The target is small ribosomal subunit protein bS20 from a Rhodobiaceae bacterium.

Target sequence: MANLSSSRKMVRKITKRTEKNKSLRTNVRTYIRRFEEAVASGETNEAQLAFNIVQPKLMKLAQKGIVHKKNASRKISRLSKKLKSLN

Starting antibody Fv, numbered sequentially along each chain: VH: QVQLQQSGPRLVRPSQTLSLTCAISGDSITRSNKDWSWIRQSPSRGLEWLGRTYFYYRWDNKYAVSVESRITVNPDTSRNQFTLQLNSVTPEDTALYYCARGVLLGGFSHLLTYWGQGTLVTVSS VL: QSALTQPASVSGSPGQSITISCTGTSSDIGRYDAVHWYQQHPDKAPKVLLYEVNVRSSGVSSRFSGSKSGNTASLTISGLQAEDQADYHCQSVDTGGRTVFGGGTKLTVL

Predicted complex (target, then binder):
Amino acid sequence: MANLSSSRKMVRKITKRTEKNKSLRTNVRTYIRRFEEAVASGETNEAQLAFNIVQPKLMKLAQKGIVHKKNASRKISRLSKKLKSLN
Amino acid sequence: QVQLQQSGPRLVRPSQTLSLTCAISGDSITRSNKDWSWIRQSPSRGLEWLGRTYFYYRWDNKYAVSVESRITVNPDTSRNQFTLQLNSVTPEDTALYYCARGVLLGGFSHLLTYWGQGTLVTVSS
Amino acid sequence: QSALTQPASVSGSPGQSITISCTGTSSDIGRYDAVHWYQQHPDKAPKVLLYEVNVRSSGVSSRFSGSKSGNTASLTISGLQAEDQADYHCQSVDTGGRTVFGGGTKLTVL
């Protein structure tokens, strides 16, 4: 009885965390796509709007361990370079 | 610079159609990831989004449930403008009407970055 | 009525901190991070203050901050100044992709 109840609680916790992490990754990817579209069309203000969302969101995901810190830092650097090149 | 210039009548009789025009300069009405909205403001209701149009392969419109049976938002690409038509108006439609350009950010994030000057429309007998 | 609930008015003295709430449902504020705040001075159109819950628009002082918990978003103004006296509007989106606004909050600086 106690073993079965504990196992069900563990499974629900892992499933909930996995779904939350997937949602957070999808959310950031959507903003990155909007940033890339704005850069491709030369829209500096819109690219800045999107970058201001992406940077802290990526940093938070890295802080939570959802993405690797080096990957997040590299991505932010690449996006920042693209934003500066619009000038 | 993006600028939105409104025009249209300021007095409309009940049961008639309210028509307003928003002329766009510094941007194109067909630009992707942009939408073109009408919003109204009154002391009793605050800001109320009425509807929007945007172009993605074809014109796509979305309207507030409260007015969807009476509203049409029409783009005019040749004049780079869009219009509001609100049918069968009553005194409760009296408000300050704004047009605005929205930017689609991630998800369903329509941020209203540029606003017209506003047009106070009175619906009265 | 407004889809989102804001207090009709809030007041504070210079230097104080104040918070303006914006309460919706699990189908809008509780579901999406598309929460925006607009500042509106008298006889002016609204101007973007914060977007995506907590991102400040260009030129907006760090005294303005935003947060969200459950179905409620909050705008906090620290170090209140006379020029902060204005109307404040929150915006979200529902599951149908429709924009929704709060009823607006008049901030008075005493």
């Amino acid at each position: 009885m106690a073993n079965l109840s504990s196992s069900r609680k563990m499974v629900r916790k892992i499933t909930k965390r996995t779904e939350k992490n997937k949602s957070l990754r999808t959310n950031v990817r959507t903003y990155i796509r909007r940033f890339e579209e704005a850069v491709a069309s030369g829209e500096t203000n819109e690219a800045q709007l999107a970058f201001n969302i992406v940077q802290p969101k990526l940093m938070k995901l890295a802080q939570k361990g959802i993405v690797h810190k080096k990957n997040a830092s590299r991505k932010i650097s690449r996006l920042s370079k693209k934003l500066k090149s619009l000038n | 610079q993006v600028q939105l210039q409104q025009s249209g009548p300021r007095l409309v009789r009940p049961s008639q159609t309210l028509s307003l025009t928003c002329a766009i300069s510094g941007d194109s009405i067909t630009r992707s990831n942009k939408d073109w909205s009408w919003i109204r403001q009154s002391p009793s209701r605050g800001l109320e989004w009425l509807g929007r149009t945007y172009f993605y392969y074809r014109w796509d419109n979305k309207y507030a449930v409260s007015v969807e049976s009476r509203i049409t938002v029409n783009p005019d690409t040749s004049r780079n403008q869009f219009t509001l038509q609100l049918n069968s108006v009553t005194p409760e439609d009296t408000a300050l009407y704004y047009c605005a350009r929205g930017v689609l950010l991630g998800g369903f994030s329509h941020l209203l970055t540029y606003w017209g000057q506003g047009t106070l429309v009175t619906v009265s007998s | 009525q407004s889809a989102l609930t804001q207090p009709a008015s809030v007041s504070g003295s210079p230097g104080q901190s104040i918070t303006i709430s914006c309460t919706g449902t699990s189908s809008d504020i509780g579901r999406y991070d598309a929460v925006h705040w607009y500042q509106q001075h008298p006889d002016k159109a609204p101007k973007v203050l914060l977007y995506e819950v907590n991102v400040r628009s260009s030129g907006v002082s760090s005294r303005f901050s935003g947060s969200k918990s459950g179905n409620t978003a909050s705008l906090t103004i620290s170090g209140l100044q006379a020029e902060d006296q204005a109307d404040y509007h929150c915006q979200s989106v529902d599951t149908g992709g429709r924009t929704v606004f709060g009823g607006g909050t008049k901030l008075t600086v005493l």

All the structures and binding outcomes here come from a model, and none has been measured.

## Mutant 1: heavy G106L

Predicted affinity after heavy G106L falls sharply relative to the starting design, which stays the running best. This CDR-H3 glycine only grazes the target's T30, Y31 and R34, and with leucine the model finds no reliable binding mode. The loop probably runs too close to the target helix to accommodate a large side chain.

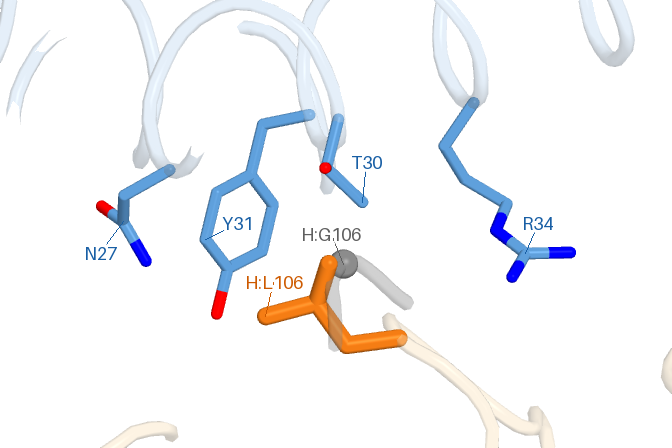
Heavy G106L near target N27, T30, Y31 and R34, with the old residue in gray, the new one in orange and the target's residues in blue. Only one of the repeated predictions is pictured each time, with dashes for its possible hydrogen bonds; the text follows the consensus of the predictions, so the two can differ.

## Mutant 2: light Y51Q

In modelled binding, light Y51Q badly underperforms the running best. The framework tyrosine lies against the target's L49 and I53 and hydrogen-bonds to the L49 backbone. The glutamine mutant cannot be placed with confidence. Glutamine can still form hydrogen bonds, so the likelier loss is the broad ring covering those hydrophobic side chains.

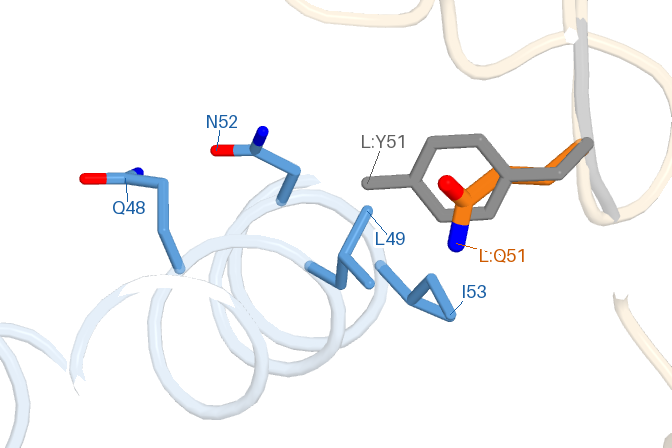
Light Y51Q laid onto the earlier design's pose, with target Q48, L49, N52 and I53.

## Mutant 3: light Y51N

Given light Y51N, the model expects greatly diminished binding. No dependable complex emerges here either. Asparagine is shorter than glutamine, and presumably can neither cover the target's L49 and I53 nor reach the backbone as tyrosine does.

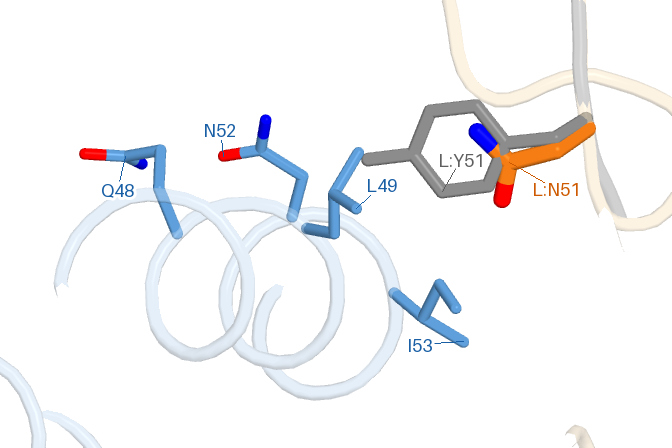
Light Y51N overlaid on the earlier design's pose, beside target Q48, L49, N52 and I53.

## Mutant 4: light E52R

Computed affinity drops steeply with light E52R. The CDR-L2 glutamate hydrogen-bonds to the target's Y31 and rests against Y31 and I53, whereas arginine leaves the docking uncertain. Swapping a hydrogen-bond acceptor for a longer, positively charged donor plausibly spoils both the bond and the fit.

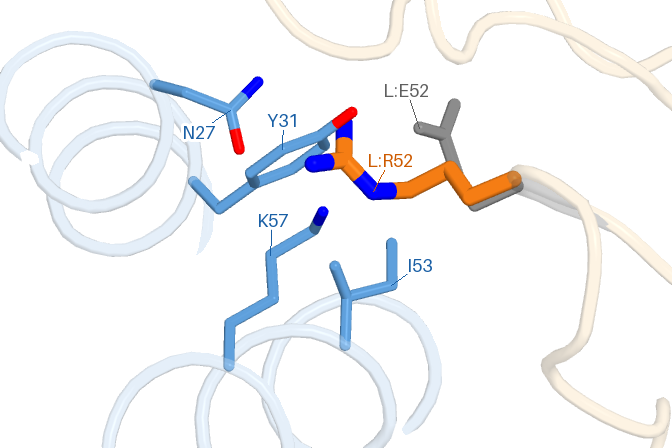
Light E52R laid onto the earlier design's pose, with target N27, Y31, I53 and K57.

## Mutant 5: heavy R31E

Heavy R31E falls far short of the running best in predicted binding. The CDR-H1 arginine lies along the target's loop residue E43 and forms a salt bridge with it. With glutamate, the model settles on no clear arrangement, possibly because one acid now repels another.

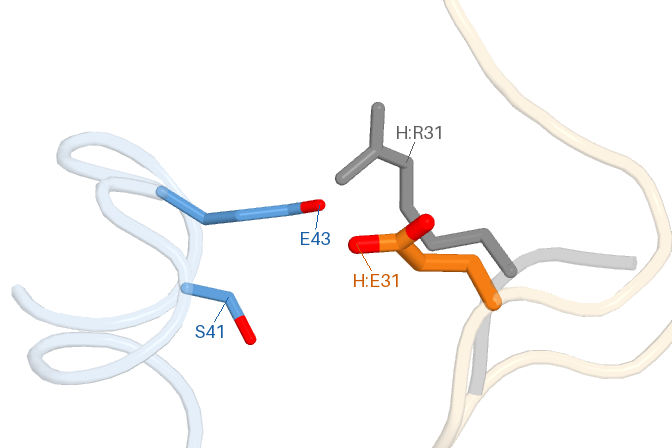
Heavy R31E beside target S41 and E43.

## Mutant 6: light S57Y

With light S57Y, the model expects improved binding, and this mutant becomes the running best. The CDR-L2 serine has no consistent contact, while tyrosine reaches the target's L49. Meanwhile heavy L111 leaves L49, and heavy L105 gains contact with the target's I53. Better coverage of this hydrophobic patch is a reasonable explanation.

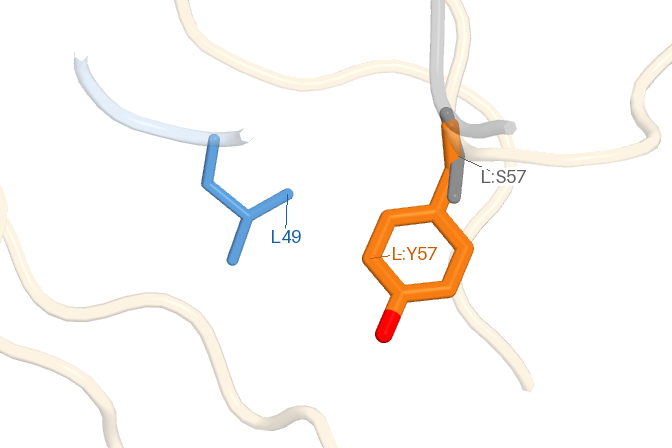
Light S57Y next to target L49.

## Mutant 7: heavy S32K

Predicted affinity increases with heavy S32K, which is carried forward alongside light S57Y. The CDR-H1 serine makes no lasting contact, but lysine lies against the target's E37 and forms a salt bridge with it. Its length and positive charge appear to suit an acid that serine cannot engage.

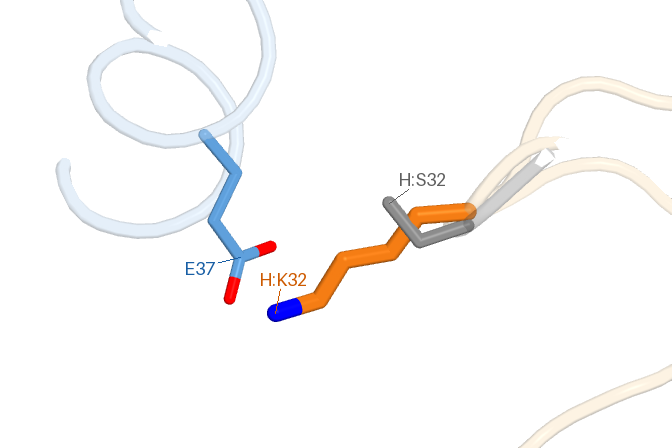
Heavy S32K next to target E37.

## Mutant 8: heavy K32R

Heavy K32R roughly parallels the running best in modelled binding, so lysine stays. Arginine still touches the target's E37, though the salt bridge is gone. A long, positive side chain near E37 may be enough without that exact pairing.

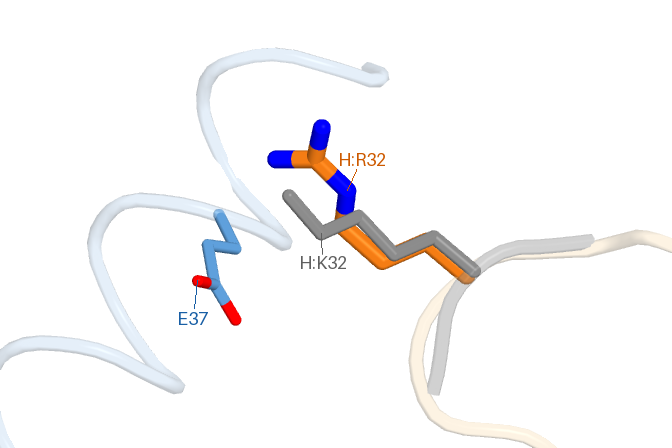
Heavy K32R beside target E37.

## Mutant 9: heavy N33H

Given heavy N33H, expected binding is diminished, and the mutation is dropped. The CDR-H1 asparagine touches the target's R34 and hydrogen-bonds to E37. Histidine keeps both interactions and also presses against E37, but heavy K32 loses its packing and salt bridge there. Displacing the lysine may outweigh any benefit, including the loss of a like-charge approach between heavy D27 and the target's E43.

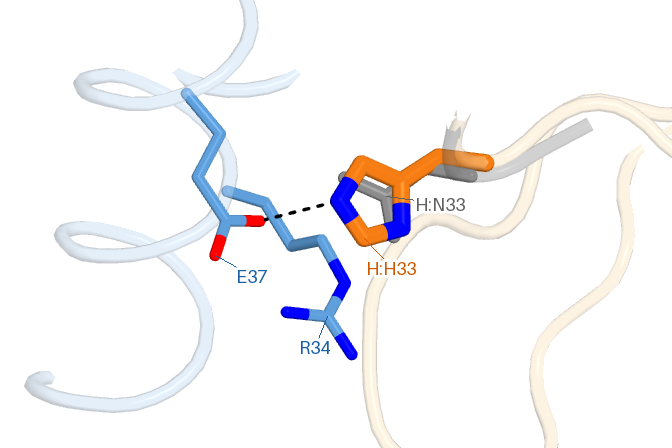
Heavy N33H with target R34 and E37.

## Mutant 10: heavy L105Y

Computed affinity after heavy L105Y is far below that of the running best. The CDR-H3 leucine sits against the target's I53, and tyrosine yields no trustworthy complex. Its larger, rigid ring and polar hydroxyl may not fit a space that suits leucine.

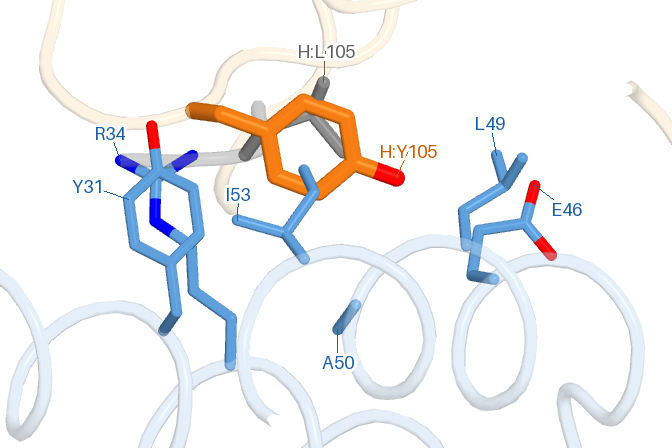
Heavy L105Y among target Y31, R34, E46, L49, A50 and I53.

## Mutant 11: light E52L

Light E52L trails the running best by a wide margin in predicted binding. Leucine could in principle lie against the target's Y31 and I53 as glutamate does, but it cannot hydrogen-bond to Y31, and the model cannot dock the mutant convincingly. Together with light E52R, this suggests the position needs an acceptor, a negative charge or both.

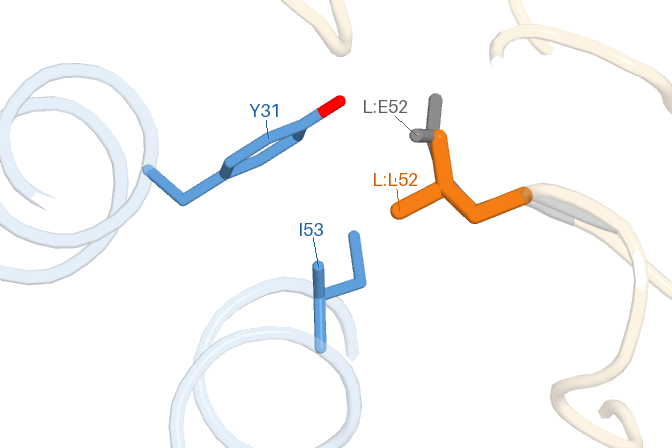
Light E52L overlaid on the earlier design's pose, with target Y31 and I53.

## Mutant 12: heavy R31S

With heavy R31S, the model expects essentially unaltered binding, and arginine is retained. Serine replaces the packing and salt bridge at the target's E43 with a hydrogen bond. Heavy K34 also loses its salt bridge to target E46, and heavy L104 its packing against target R34. The contacts do not explain why this costs so little. The result does suggest that heavy R31E suffers more from adding an acid than from removing arginine.

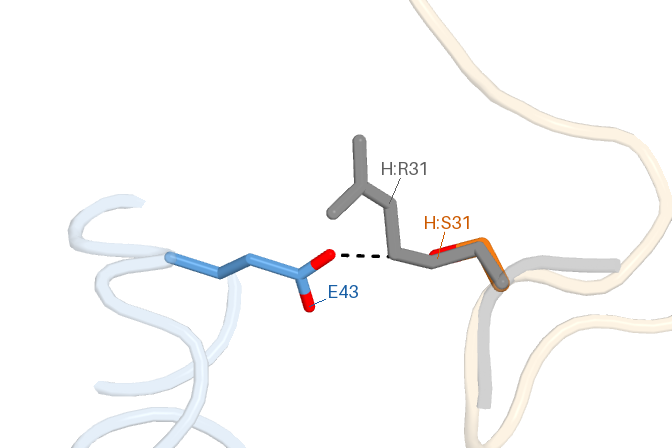
Heavy R31S next to target E43.

## Mutant 13: light V55I

Predicted affinity rises with light V55I, which joins the running best. Just before this mutation, the CDR-L2 valine touches only the target's N52, although in the starting design it also reaches I53. Isoleucine contacts both, so its extra carbon probably closes a small gap at the hydrophobic patch.

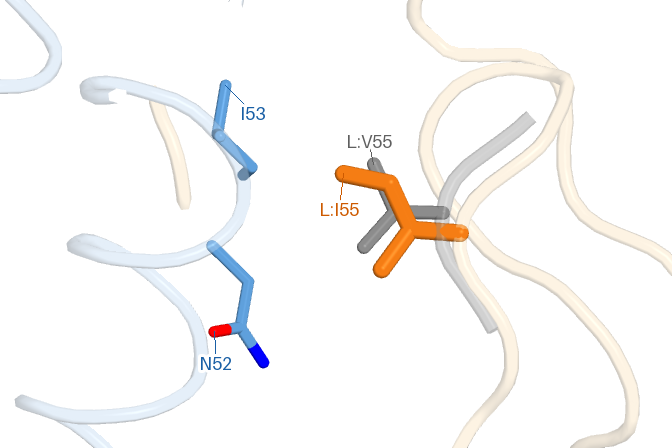
Light V55I with target N52 and I53.

## Mutant 14: heavy L105N

In computed binding, heavy L105N greatly underperforms the running best. The leucine now lies against both L49 and I53 of the target, and asparagine gives no well-defined complex. A polar amide is likely a poor partner for these side chains. Taken with heavy L105Y, this points to a need for both moderate size and hydrophobicity.

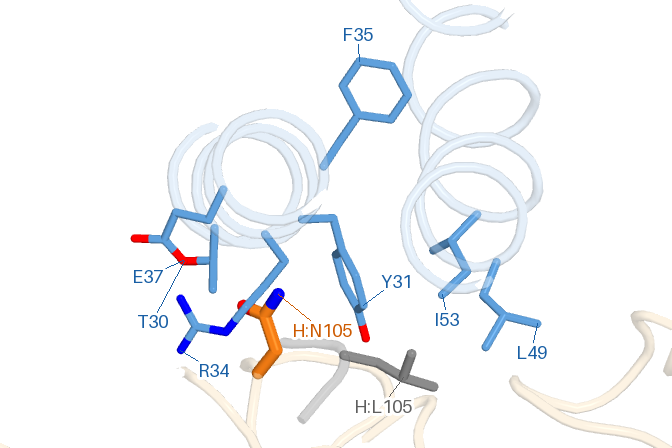
Heavy L105N laid onto the earlier design's pose, with target residues including Y31, R34, L49 and I53.

## Mutant 15: heavy G106E

Given heavy G106E, the model expects much weaker binding, so glycine stays. Where glycine skims the target's T30, Y31 and R34, glutamate touches N27 and Y31, with a hydrogen bond to N27 and a backbone hydrogen bond to Y31. Heavy L104 also gains a backbone hydrogen bond to target R34.

In exchange, heavy V103 leaves target E46, heavy L105 leaves target I53, and light E52 loses its hydrogen bond to target Y31. As with leucine, the added bulk seems to disturb the surrounding fit, and the new contacts do not compensate.

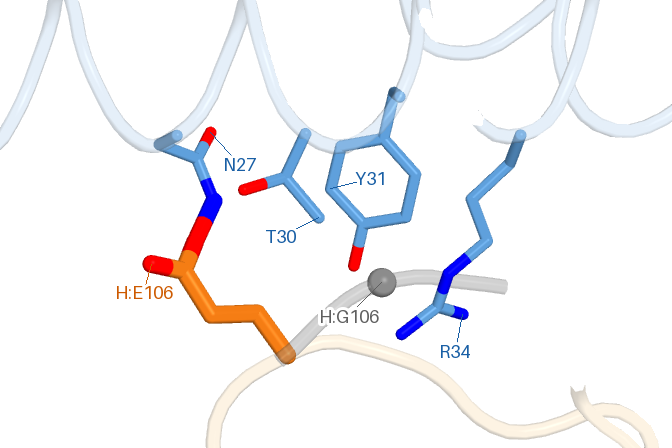
Heavy G106E near target N27, T30, Y31 and R34.

## The overall best and what the target wants

The best design combines light S57Y, heavy S32K and light V55I. Its predicted binding is far better than that of the start, and its interface is modelled with confidence.

Final sequence: VH: QVQLQQSGPRLVRPSQTLSLTCAISGDSITRKNKDWSWIRQSPSRGLEWLGRTYFYYRWDNKYAVSVESRITVNPDTSRNQFTLQLNSVTPEDTALYYCARGVLLGGFSHLLTYWGQGTLVTVSS VL: QSALTQPASVSGSPGQSITISCTGTSSDIGRYDAVHWYQQHPDKAPKVLLYEVNIRYSGVSSRFSGSKSGNTASLTISGLQAEDQADYHCQSVDTGGRTVFGGGTKLTVL

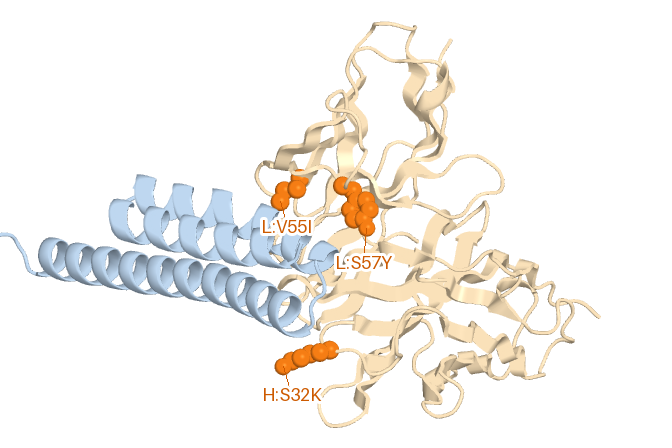
The whole final complex, with the target in pale blue, the binder in pale orange and the side chains that differ from the start as orange spheres.

The predictions favor close hydrophobic cover over the target's L49 and I53, from tyrosines at light 51 and 57, isoleucine at light 55 and leucine at heavy 105. Next to that patch, they favor glutamate at light 52, hydrogen-bonded to the target's Y31.

They also favor positive charge facing the target's E37, E43 and E46, supplied by heavy R31, K32, K34 and R101, although the last two are not varied here. Heavy 32 accepts lysine or arginine, and heavy 31 tolerates serine. Heavy 33 does better with asparagine than with histidine.

The changes the predictions argue against are an acid at heavy 31, amides at light 51, arginine or leucine at light 52, and tyrosine or asparagine at heavy 105. At heavy 106 they favor keeping glycine, even when a larger side chain makes contacts of its own.